Designing an antibody Fv against an Arm DNA-binding domain

The surface covered by this binder was mostly helical, with hydrophobic and aromatic side chains lying among charged ones. It belonged to an Arm DNA-binding domain-containing protein from Bacteroidota, and the sequence used may represent just one domain of that protein. Every structure and outcome described here was computed, and none was measured.

Target: MLEKSFGLLYYLKQTKNQKNENRYIYLRITVDGERREISTKRQWISDQWNAQLGRTTGISEEAKELHSYLDLVSVKVYRAKTKLLEDNKPVTAENIKDVLIGKDEKKFHHGSISTS

Starting Fv: VH: QVQLTESGPGLVAPSQSLSITCTVSGFSLTNYEVHWVRQPPGKGLEWLVVIFQNNLKFYNSALKSRLSISKDNSKSQVFLKMNSLQTDDTAMYYCARFASGLYWGQGTTLTVSS VL: DIELTQSPATLSVTPGDSVSLSCRASQSISSDLHWYQQKSHESPRLLIKYASTLASGIPSRFSGSGSGTDFTLSINSVETEDFGMYFCQQSESVPFTFGGGTKLEIK

Predicted starting complex, target first:
Amino acid sequence: MLEKSFGLLYYLKQTKNQKNENRYIYLRITVDGERREISTKRQWISDQWNAQLGRTTGISEEAKELHSYLDLVSVKVYRAKTKLLEDNKPVTAENIKDVLIGKDEKKFHHGSISTS
Amino acid sequence: QVQLTESGPGLVAPSQSLSITCTVSGFSLTNYEVHWVRQPPGKGLEWLVVIFQNNLKFYNSALKSRLSISKDNSKSQVFLKMNSLQTDDTAMYYCARFASGLYWGQGTTLTVSS
Amino acid sequence: DIELTQSPATLSVTPGDSVSLSCRASQSISSDLHWYQQKSHESPRLLIKYASTLASGIPSRFSGSGSGTDFTLSINSVETEDFGMYFCQQSESVPFTFGGGTKLEIK
Repeated sequence: MLEKSFGLLYYLKQTKNQKNENRYIYLRITVDGERREISTKRQWISDQWNAQLGRTTGISEEAKELHSYLDLVSVKVYRAKTKLLEDNKPVTAENIKDVLIGKDEKKFHHGSISTS
Repeated sequence: QVQLTESGPGLVAPSQSLSITCTVSGFSLTNYEVHWVRQPPGKGLEWLVVIFQNNLKFYNSALKSRLSISKDNSKSQVFLKMNSLQTDDTAMYYCARFASGLYWGQGTTLTVSS
Repeated sequence: DIELTQSPATLSVTPGDSVSLSCRASQSISSDLHWYQQKSHESPRLLIKYASTLASGIPSRFSGSGSGTDFTLSINSVETEDFGMYFCQQSESVPFTFGGGTKLEIK
């Protein structure tokens, strides 16, 4: 196996006491079994969510905007992986998460996400 | 050895469609995005489109209505299609990997002429 | 879209001269700026990646500097093989964009 396993999953985070239909969307990053999670800081109603696809079931303008936003987050993950390779750093879920949450000295990564 | 190679029709009449193929080796399309760039004779470089590992696509906004991109990971091929060709679409067309090293193909010439 | 403005459009020099080429971005691109050389009828050749890192096999007379919006490619003691076109490219965000180029020509 020449490449590490690498997976992304968007899911609705549950709380034990929460009965409301809106839940926060989290991204799970998995590299060779190591998992890290990041809040997307977006919410969606749970009965309009496809857990297998990690997507809404809706076709509204709000659903389309959310999907565009999640797609841009995925692009940032792929670019974070590339940055680690260019810097000769290990590609791990932790290192990817660190790049995504803005531990770089230059803060332009958030600007790219916010333009969706 | 990272390598990208374009193949296309060479000469196409106006109003027809372009289909060109980028064949890659030395890396997997499941791990890297691929870009298309063109250069008209004697002019600068114009970015066209990218396809990401997860099949997400971004297009040059001026050309978006005429462009499509797809890939086949198992064949290591990326496909560019451009509709409604005009003479000012005459250019060298390159595919490139702009991540972890900046690799370009040798390019393929497209001439749009009656 | 991030615009890259290169100046000058043309630079005429004698071999042995030292020169600087400018690339200015319309918004900050951090250090995600790359420099290419292109000779007639050839693919672009990578010279500098990430503003200041010399690409493999490129002579040390080439150097790059800058971050944010202002970037410079420097050539110490231009040689005859250095004449041609020079392009900058940003990879901060899609769509990736290119500068219009600077032609380096013999005086």

Heavy-chain residues carry the prefix H:, light-chain residues L:, and target residues none. Numbering runs sequentially along each chain and follows no antibody scheme.

In the starting model, CDR-H2 lay against Asp71, Leu72, Val75 and Tyr78. Arg79 formed a salt bridge with H:Glu33 and also met CDR-L3. CDR-H3 reached Thr82 and Glu86, the latter paired with framework residue L:Lys49, while H:Asn31 hydrogen-bonded to Glu3 in a loop. Each round edited the working design, meaning the best one found so far, and was judged against it.

Round 1 tried H:F58W/L:Y50L, and computed binding went down. H:Phe58 in CDR-H2 had rested on Leu72 and Val75, and L:Tyr50 in CDR-L2 on Glu86. The variant could not be placed reliably on the target. Tryptophan may have been too bulky, or leucine a poor substitute for the tyrosine ring, but the effects could not be separated. Both edits were dropped.

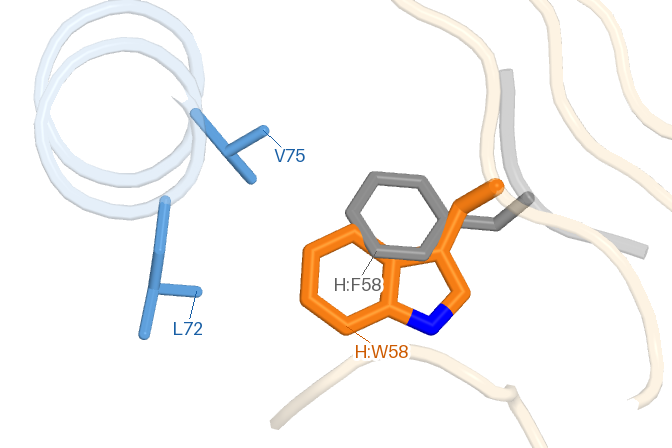
H:F58W beside Leu72 and Val75, with the old side chain in gray, the new one in orange and target residues in blue. Only one of the repeated predictions is pictured each time, with dashes for its possible hydrogen bonds; the text follows the consensus of the predictions, so the two can differ.

In round 2, H:N31D/H:Q53D made the modelled interface deteriorate. H:Asn31 in CDR-H1 had hydrogen-bonded to Glu3, and H:Gln53 in CDR-H2 had lain against Tyr78. No dependable pose emerged afterward. An aspartate facing Glu3 could bring charge repulsion, and a shorter side chain at H:53 might cover less of the ring. Neither was kept.

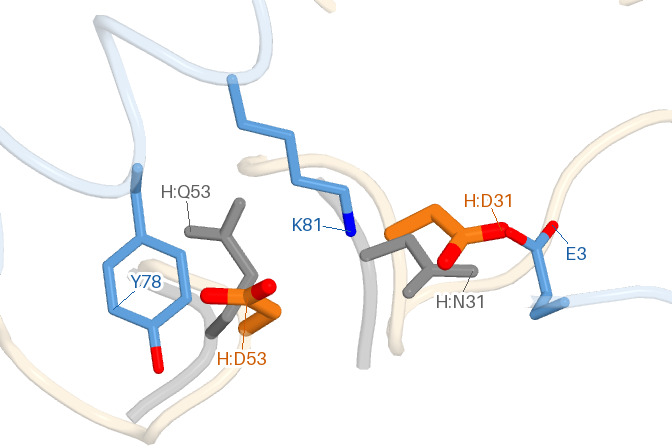
H:N31D/H:Q53D laid onto the earlier design's pose, with Glu3, Tyr78 and Lys81.

Round 3 introduced L:S91N/L:F96Y in CDR-L3, and predicted binding fell. Both positions had addressed Arg79, L:Ser91 through a backbone hydrogen bond and L:Phe96 through packing. The variant's placement was uncertain, leaving it unclear whether the new amide or the added hydroxyl was responsible. The working design stayed as it was.

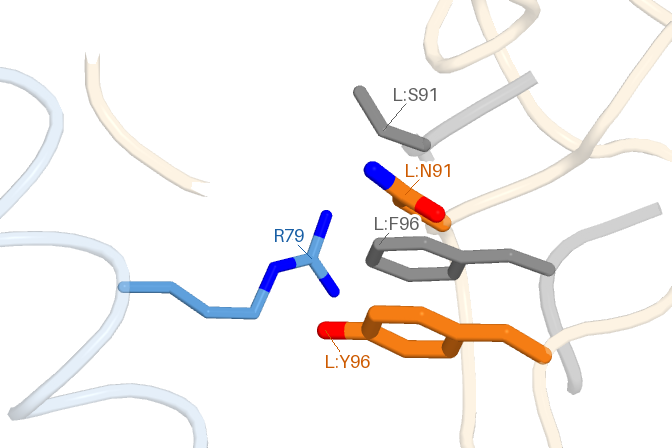
L:S91N/L:F96Y near Arg79.

With H:L56G/L:F96R in round 4, the modelled interface deteriorated. H:Leu56 in CDR-H2 had contacted Asp71, and L:Phe96 had lain against Arg79. Glycine removed a side chain altogether, while arginine put a positive charge where it might repel Arg79. These remained conjectures, since the model settled on no trustworthy pose, and the pair was discarded.

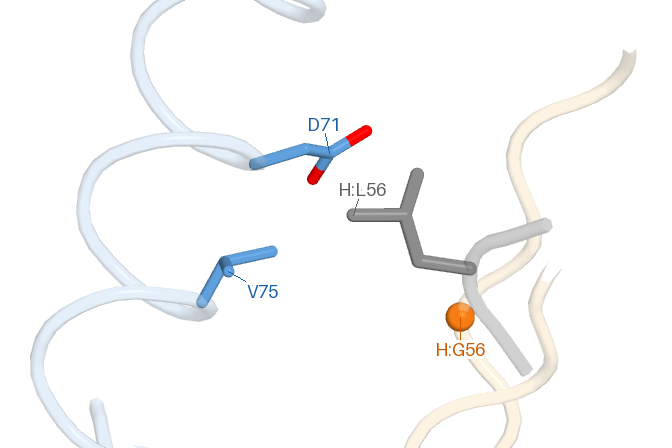
H:L56G with Asp71 and Val75.

Round 5 tested L:S30G/L:E92K, which left computed binding about level. L:30 in CDR-L1 had no consistent target contact as either serine or glycine. L:Glu92 in CDR-L3 had only grazed Arg79, and lysine found no lasting partner. Little contact was at stake, which probably explained why even a charge reversal passed unnoticed. The edits were not retained.

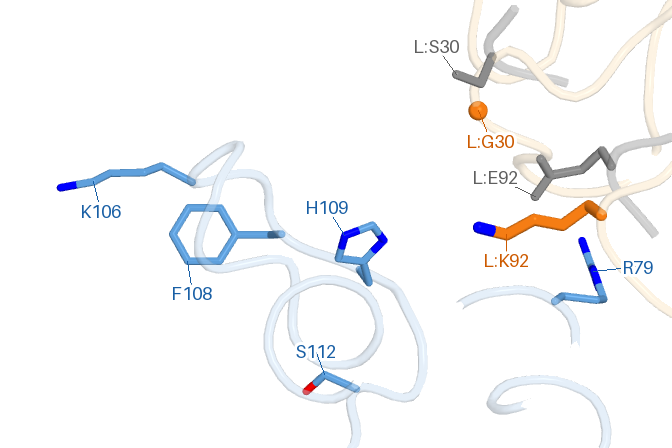
L:S30G/L:E92K with nearby target residues including Arg79, Lys106 and Phe108.

The edit in round 6 was H:T30S, and the modelled interface was essentially no better or worse. This CDR-H1 position made no regular contact with the target before or after losing its methyl group. The pose shifted, but without benefit, so threonine stayed.

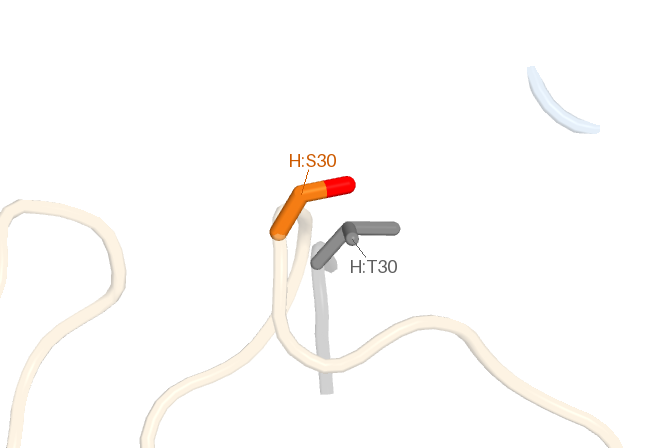
H:T30S, with no target residue close enough to be drawn.

Round 7 brought H:A99Q/L:S91Y, and predicted binding held steady. Glutamine in CDR-H3 touched Thr82 as alanine had. L:Tyr91 preserved the backbone hydrogen bond to Arg79 and added packing against it. There was evidently room for larger side chains here, but the extra contact gave no net gain, and neither edit was adopted.

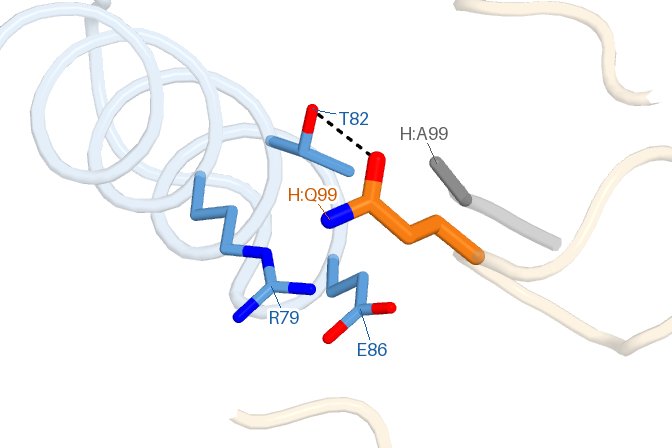
H:A99Q with Arg79, Thr82 and Glu86.

In round 8, H:Q53E/H:N54K sent computed binding up sharply. Both CDR-H2 positions had packed against Tyr78 and continued to do so. H:Lys54 also hydrogen-bonded to the backbone of Phe6, in a target strand, and H:Phe52 and H:Leu56 now joined in around Tyr78. Lysine's long hydrocarbon stem can lie along a ring while its amino group reaches a carbonyl, and glutamate may have suited nearby Lys81. The loop seemed better seated, although neither edit alone could claim the credit. Both entered the working design.

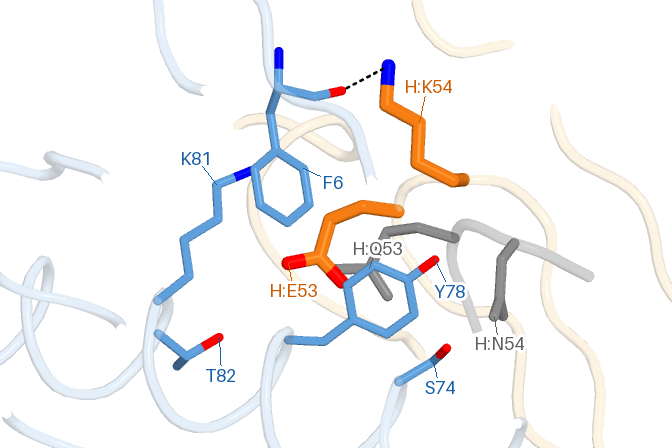
H:Q53E/H:N54K with Phe6, Tyr78 and Lys81 among the surrounding residues.

Round 9 made the single edit H:Y32F, with little change in the modelled interface. Either ring at this CDR-H1 position packed against Leu85, suggesting that the hydroxyl mattered little at this stage. Tyrosine was retained.

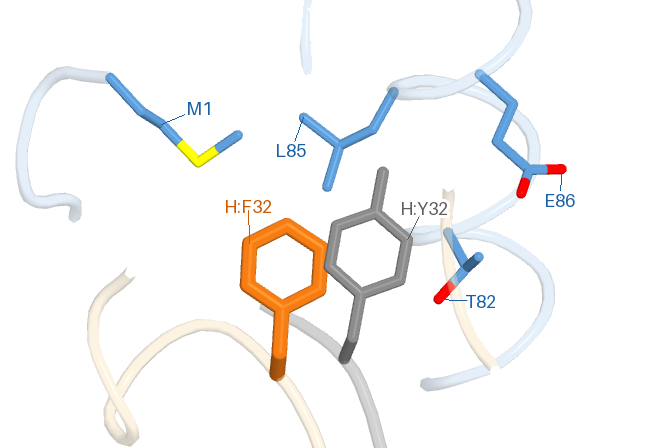
H:Y32F near Thr82, Leu85 and Glu86.

L:E92Y followed in round 10, and the modelled interface improved. In the current working design, L:Glu92 had formed a salt bridge with Lys76. Tyrosine gave this up for packing and a backbone hydrogen bond with Lys107. An exposed salt bridge often contributes little, whereas a ring can shelter the hydrocarbon part of a lysine. Because lysine at L:92 had brought no gain in round 5, albeit in an earlier design and with a second edit, the ring seemed a likelier cause than the loss of negative charge. The edit was carried forward.

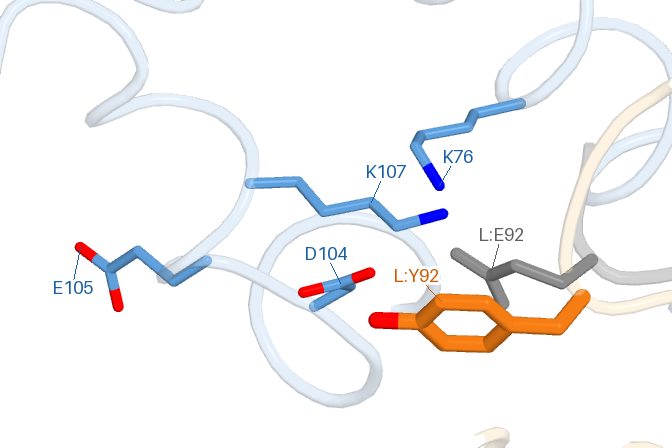
L:E92Y with Lys76 and Lys107 among its target neighbours.

Round 11 tried H:E53Q/H:K54Q, and computed binding dropped steeply. Both glutamines still lay against Tyr78, and H:Gln54 kept lysine's packing and backbone hydrogen bond with Phe6. H:Gln53 even added a hydrogen bond to Thr82, and H:Ser100 gained contact with Glu86. The contacts therefore did not explain the loss. Both charges had been removed, suggesting that one or both mattered beyond the shape of the side chains. The charged pair stayed.

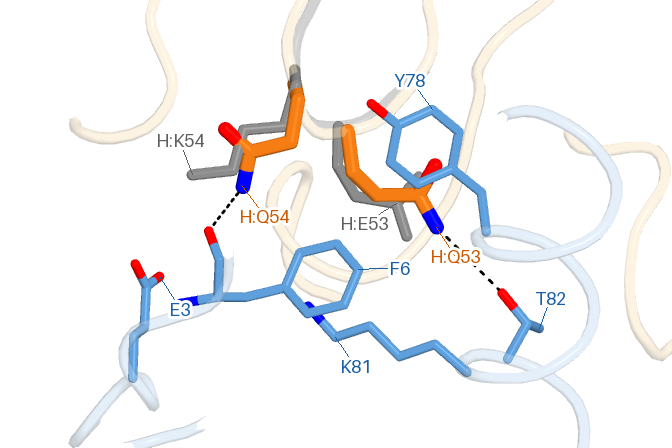
H:E53Q/H:K54Q with Phe6, Tyr78, Lys81 and Thr82.

In round 12, H:F52I/H:K54R caused a large deterioration of the modelled interface. Isoleucine still touched Val75 and Tyr78, as H:Phe52 had, but arginine held none of lysine's contacts with Phe6 or Tyr78. A new contact between H:Leu56 and Ser74 did not compensate. Positive charge at H:54 was apparently not enough, though the loss of the ring at H:52 may also have contributed. The variant was set aside.

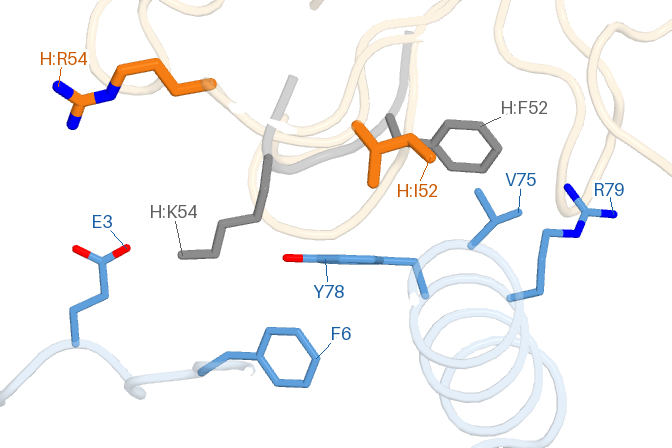
H:F52I/H:K54R with Phe6, Val75 and Tyr78.

Round 13 combined H:F98Y/L:D32E, and predicted binding went up. H:Phe98 in CDR-H3 had only brushed Arg79 and Thr82, whereas tyrosine packed against Arg79, and H:Glu33 gained packing there too. L:32 in CDR-L1 had no persistent target contact as either acid. A closer fit around the arginine was a plausible explanation, but an indirect effect of L:Glu32 could not be excluded. Both edits joined the working design.

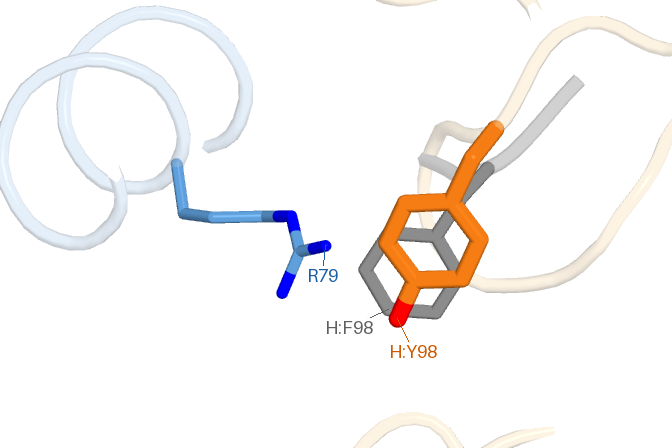
H:F98Y beside Arg79.

Round 14 paired H:T30S/L:T53Q, and computed binding hardly moved. By now H:Thr30 was hydrogen-bonding to and packing on Glu3, with a backbone hydrogen bond to Lys81 as well. Serine kept only the hydrogen bond to Glu3, so the other contacts appeared dispensable. L:53 in CDR-L2 remained without a stable partner. Neither edit was taken up.

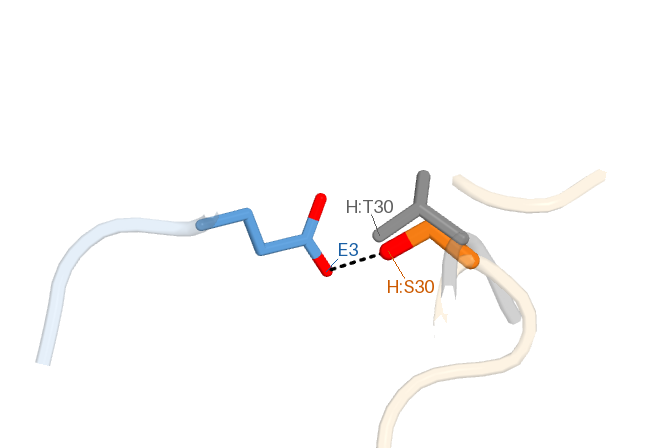
H:T30S beside Glu3.

With H:F52L/H:K54R in round 15, predicted binding went down. Leucine maintained contact with Val75 and Tyr78. Arginine made the hydrogen bond to the Phe6 backbone this time, but lacked lysine's packing on Phe6 and Tyr78, and H:Thr30 lost its hydrogen bonds to Glu3 and Lys81. As in round 12, the broad guanidinium group may have fitted poorly, although H:52 had again changed alongside it. The working design was unaltered.

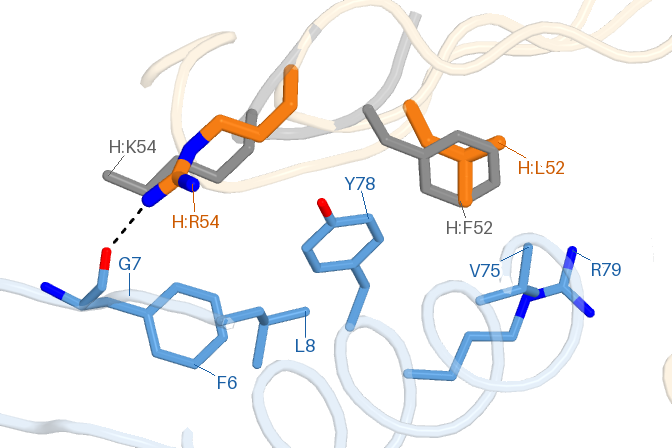
H:F52L/H:K54R with Phe6, Val75 and Tyr78 among the residues drawn.

Round 16 tested H:F52Y/H:K54I, and the modelled interface deteriorated markedly. Tyrosine preserved the packing on Val75 and Tyr78. Isoleucine touched Tyr78 but lost Phe6, having no side-chain donor for its backbone. In CDR-H1, H:Asn31 lost a backbone hydrogen bond to Thr82 and H:Tyr32 came away from Leu85, hinting that the disturbance spread beyond the edited loop. These edits were rejected.

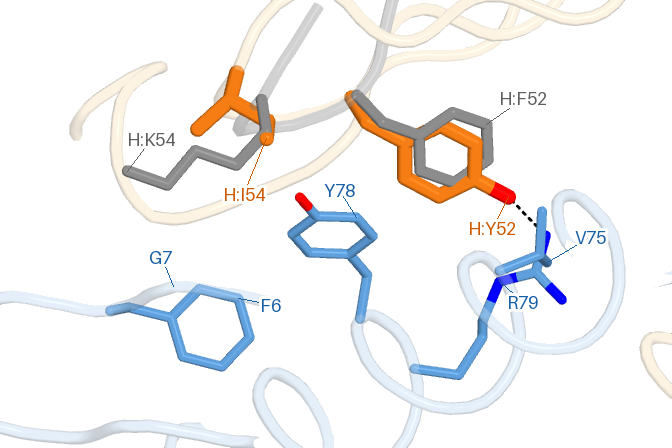
H:F52Y/H:K54I near Phe6, Val75 and Tyr78.

The best design overall was the one from round 13, carrying H:Q53E/H:N54K/H:F98Y/L:D32E/L:E92Y. Its computed binding was far above that of the start, and its interface was modelled with confidence.

Final Fv: VH: QVQLTESGPGLVAPSQSLSITCTVSGFSLTNYEVHWVRQPPGKGLEWLVVIFEKNLKFYNSALKSRLSISKDNSKSQVFLKMNSLQTDDTAMYYCARYASGLYWGQGTTLTVSS VL: DIELTQSPATLSVTPGDSVSLSCRASQSISSELHWYQQKSHESPRLLIKYASTLASGIPSRFSGSGSGTDFTLSINSVETEDFGMYFCQQSYSVPFTFGGGTKLEIK

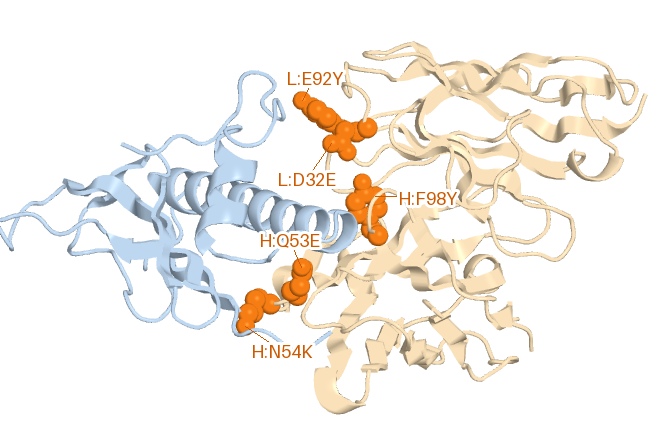
The final complex, with the target in pale blue, the binder in pale orange and side chains that differ from the start as orange spheres.

The predictions favored a binder that gripped this helical face mainly through its heavy chain. CDR-H2 needed to surround Tyr78, with hydrophobic H:Phe52, H:Leu56 and H:Phe58 covering the stretch from Asp71 through Val75 to that ring. The largest gain came from an acid at H:53, which formed a salt bridge with Lys81 in the final model, together with lysine at H:54, which packed on Phe6 and Tyr78 and hydrogen-bonded to the Phe6 backbone.

At Arg79, the models favored an acidic partner, H:Glu33, flanked by the rings of H:Tyr98 and L:Phe96. CDR-H1 supplied hydrogen bonds to Glu3, Lys81, Thr82 and Glu86, and packing on Leu85, while tolerating serine at H:30 and phenylalanine at H:32. Tyrosine was preferred at L:92, although its Lys107 contact was not among those of the final model.

The changes to avoid, according to these predictions, were neutralizing H:53 and H:54 together and replacing H:Phe52 along with H:Lys54. Variants with aspartates at H:31 and H:53, tryptophan at H:58, glycine at H:56, or tyrosine or arginine at L:96 also fared worse. All of these warnings came from paired edits, so they applied more firmly to the combinations than to any single residue.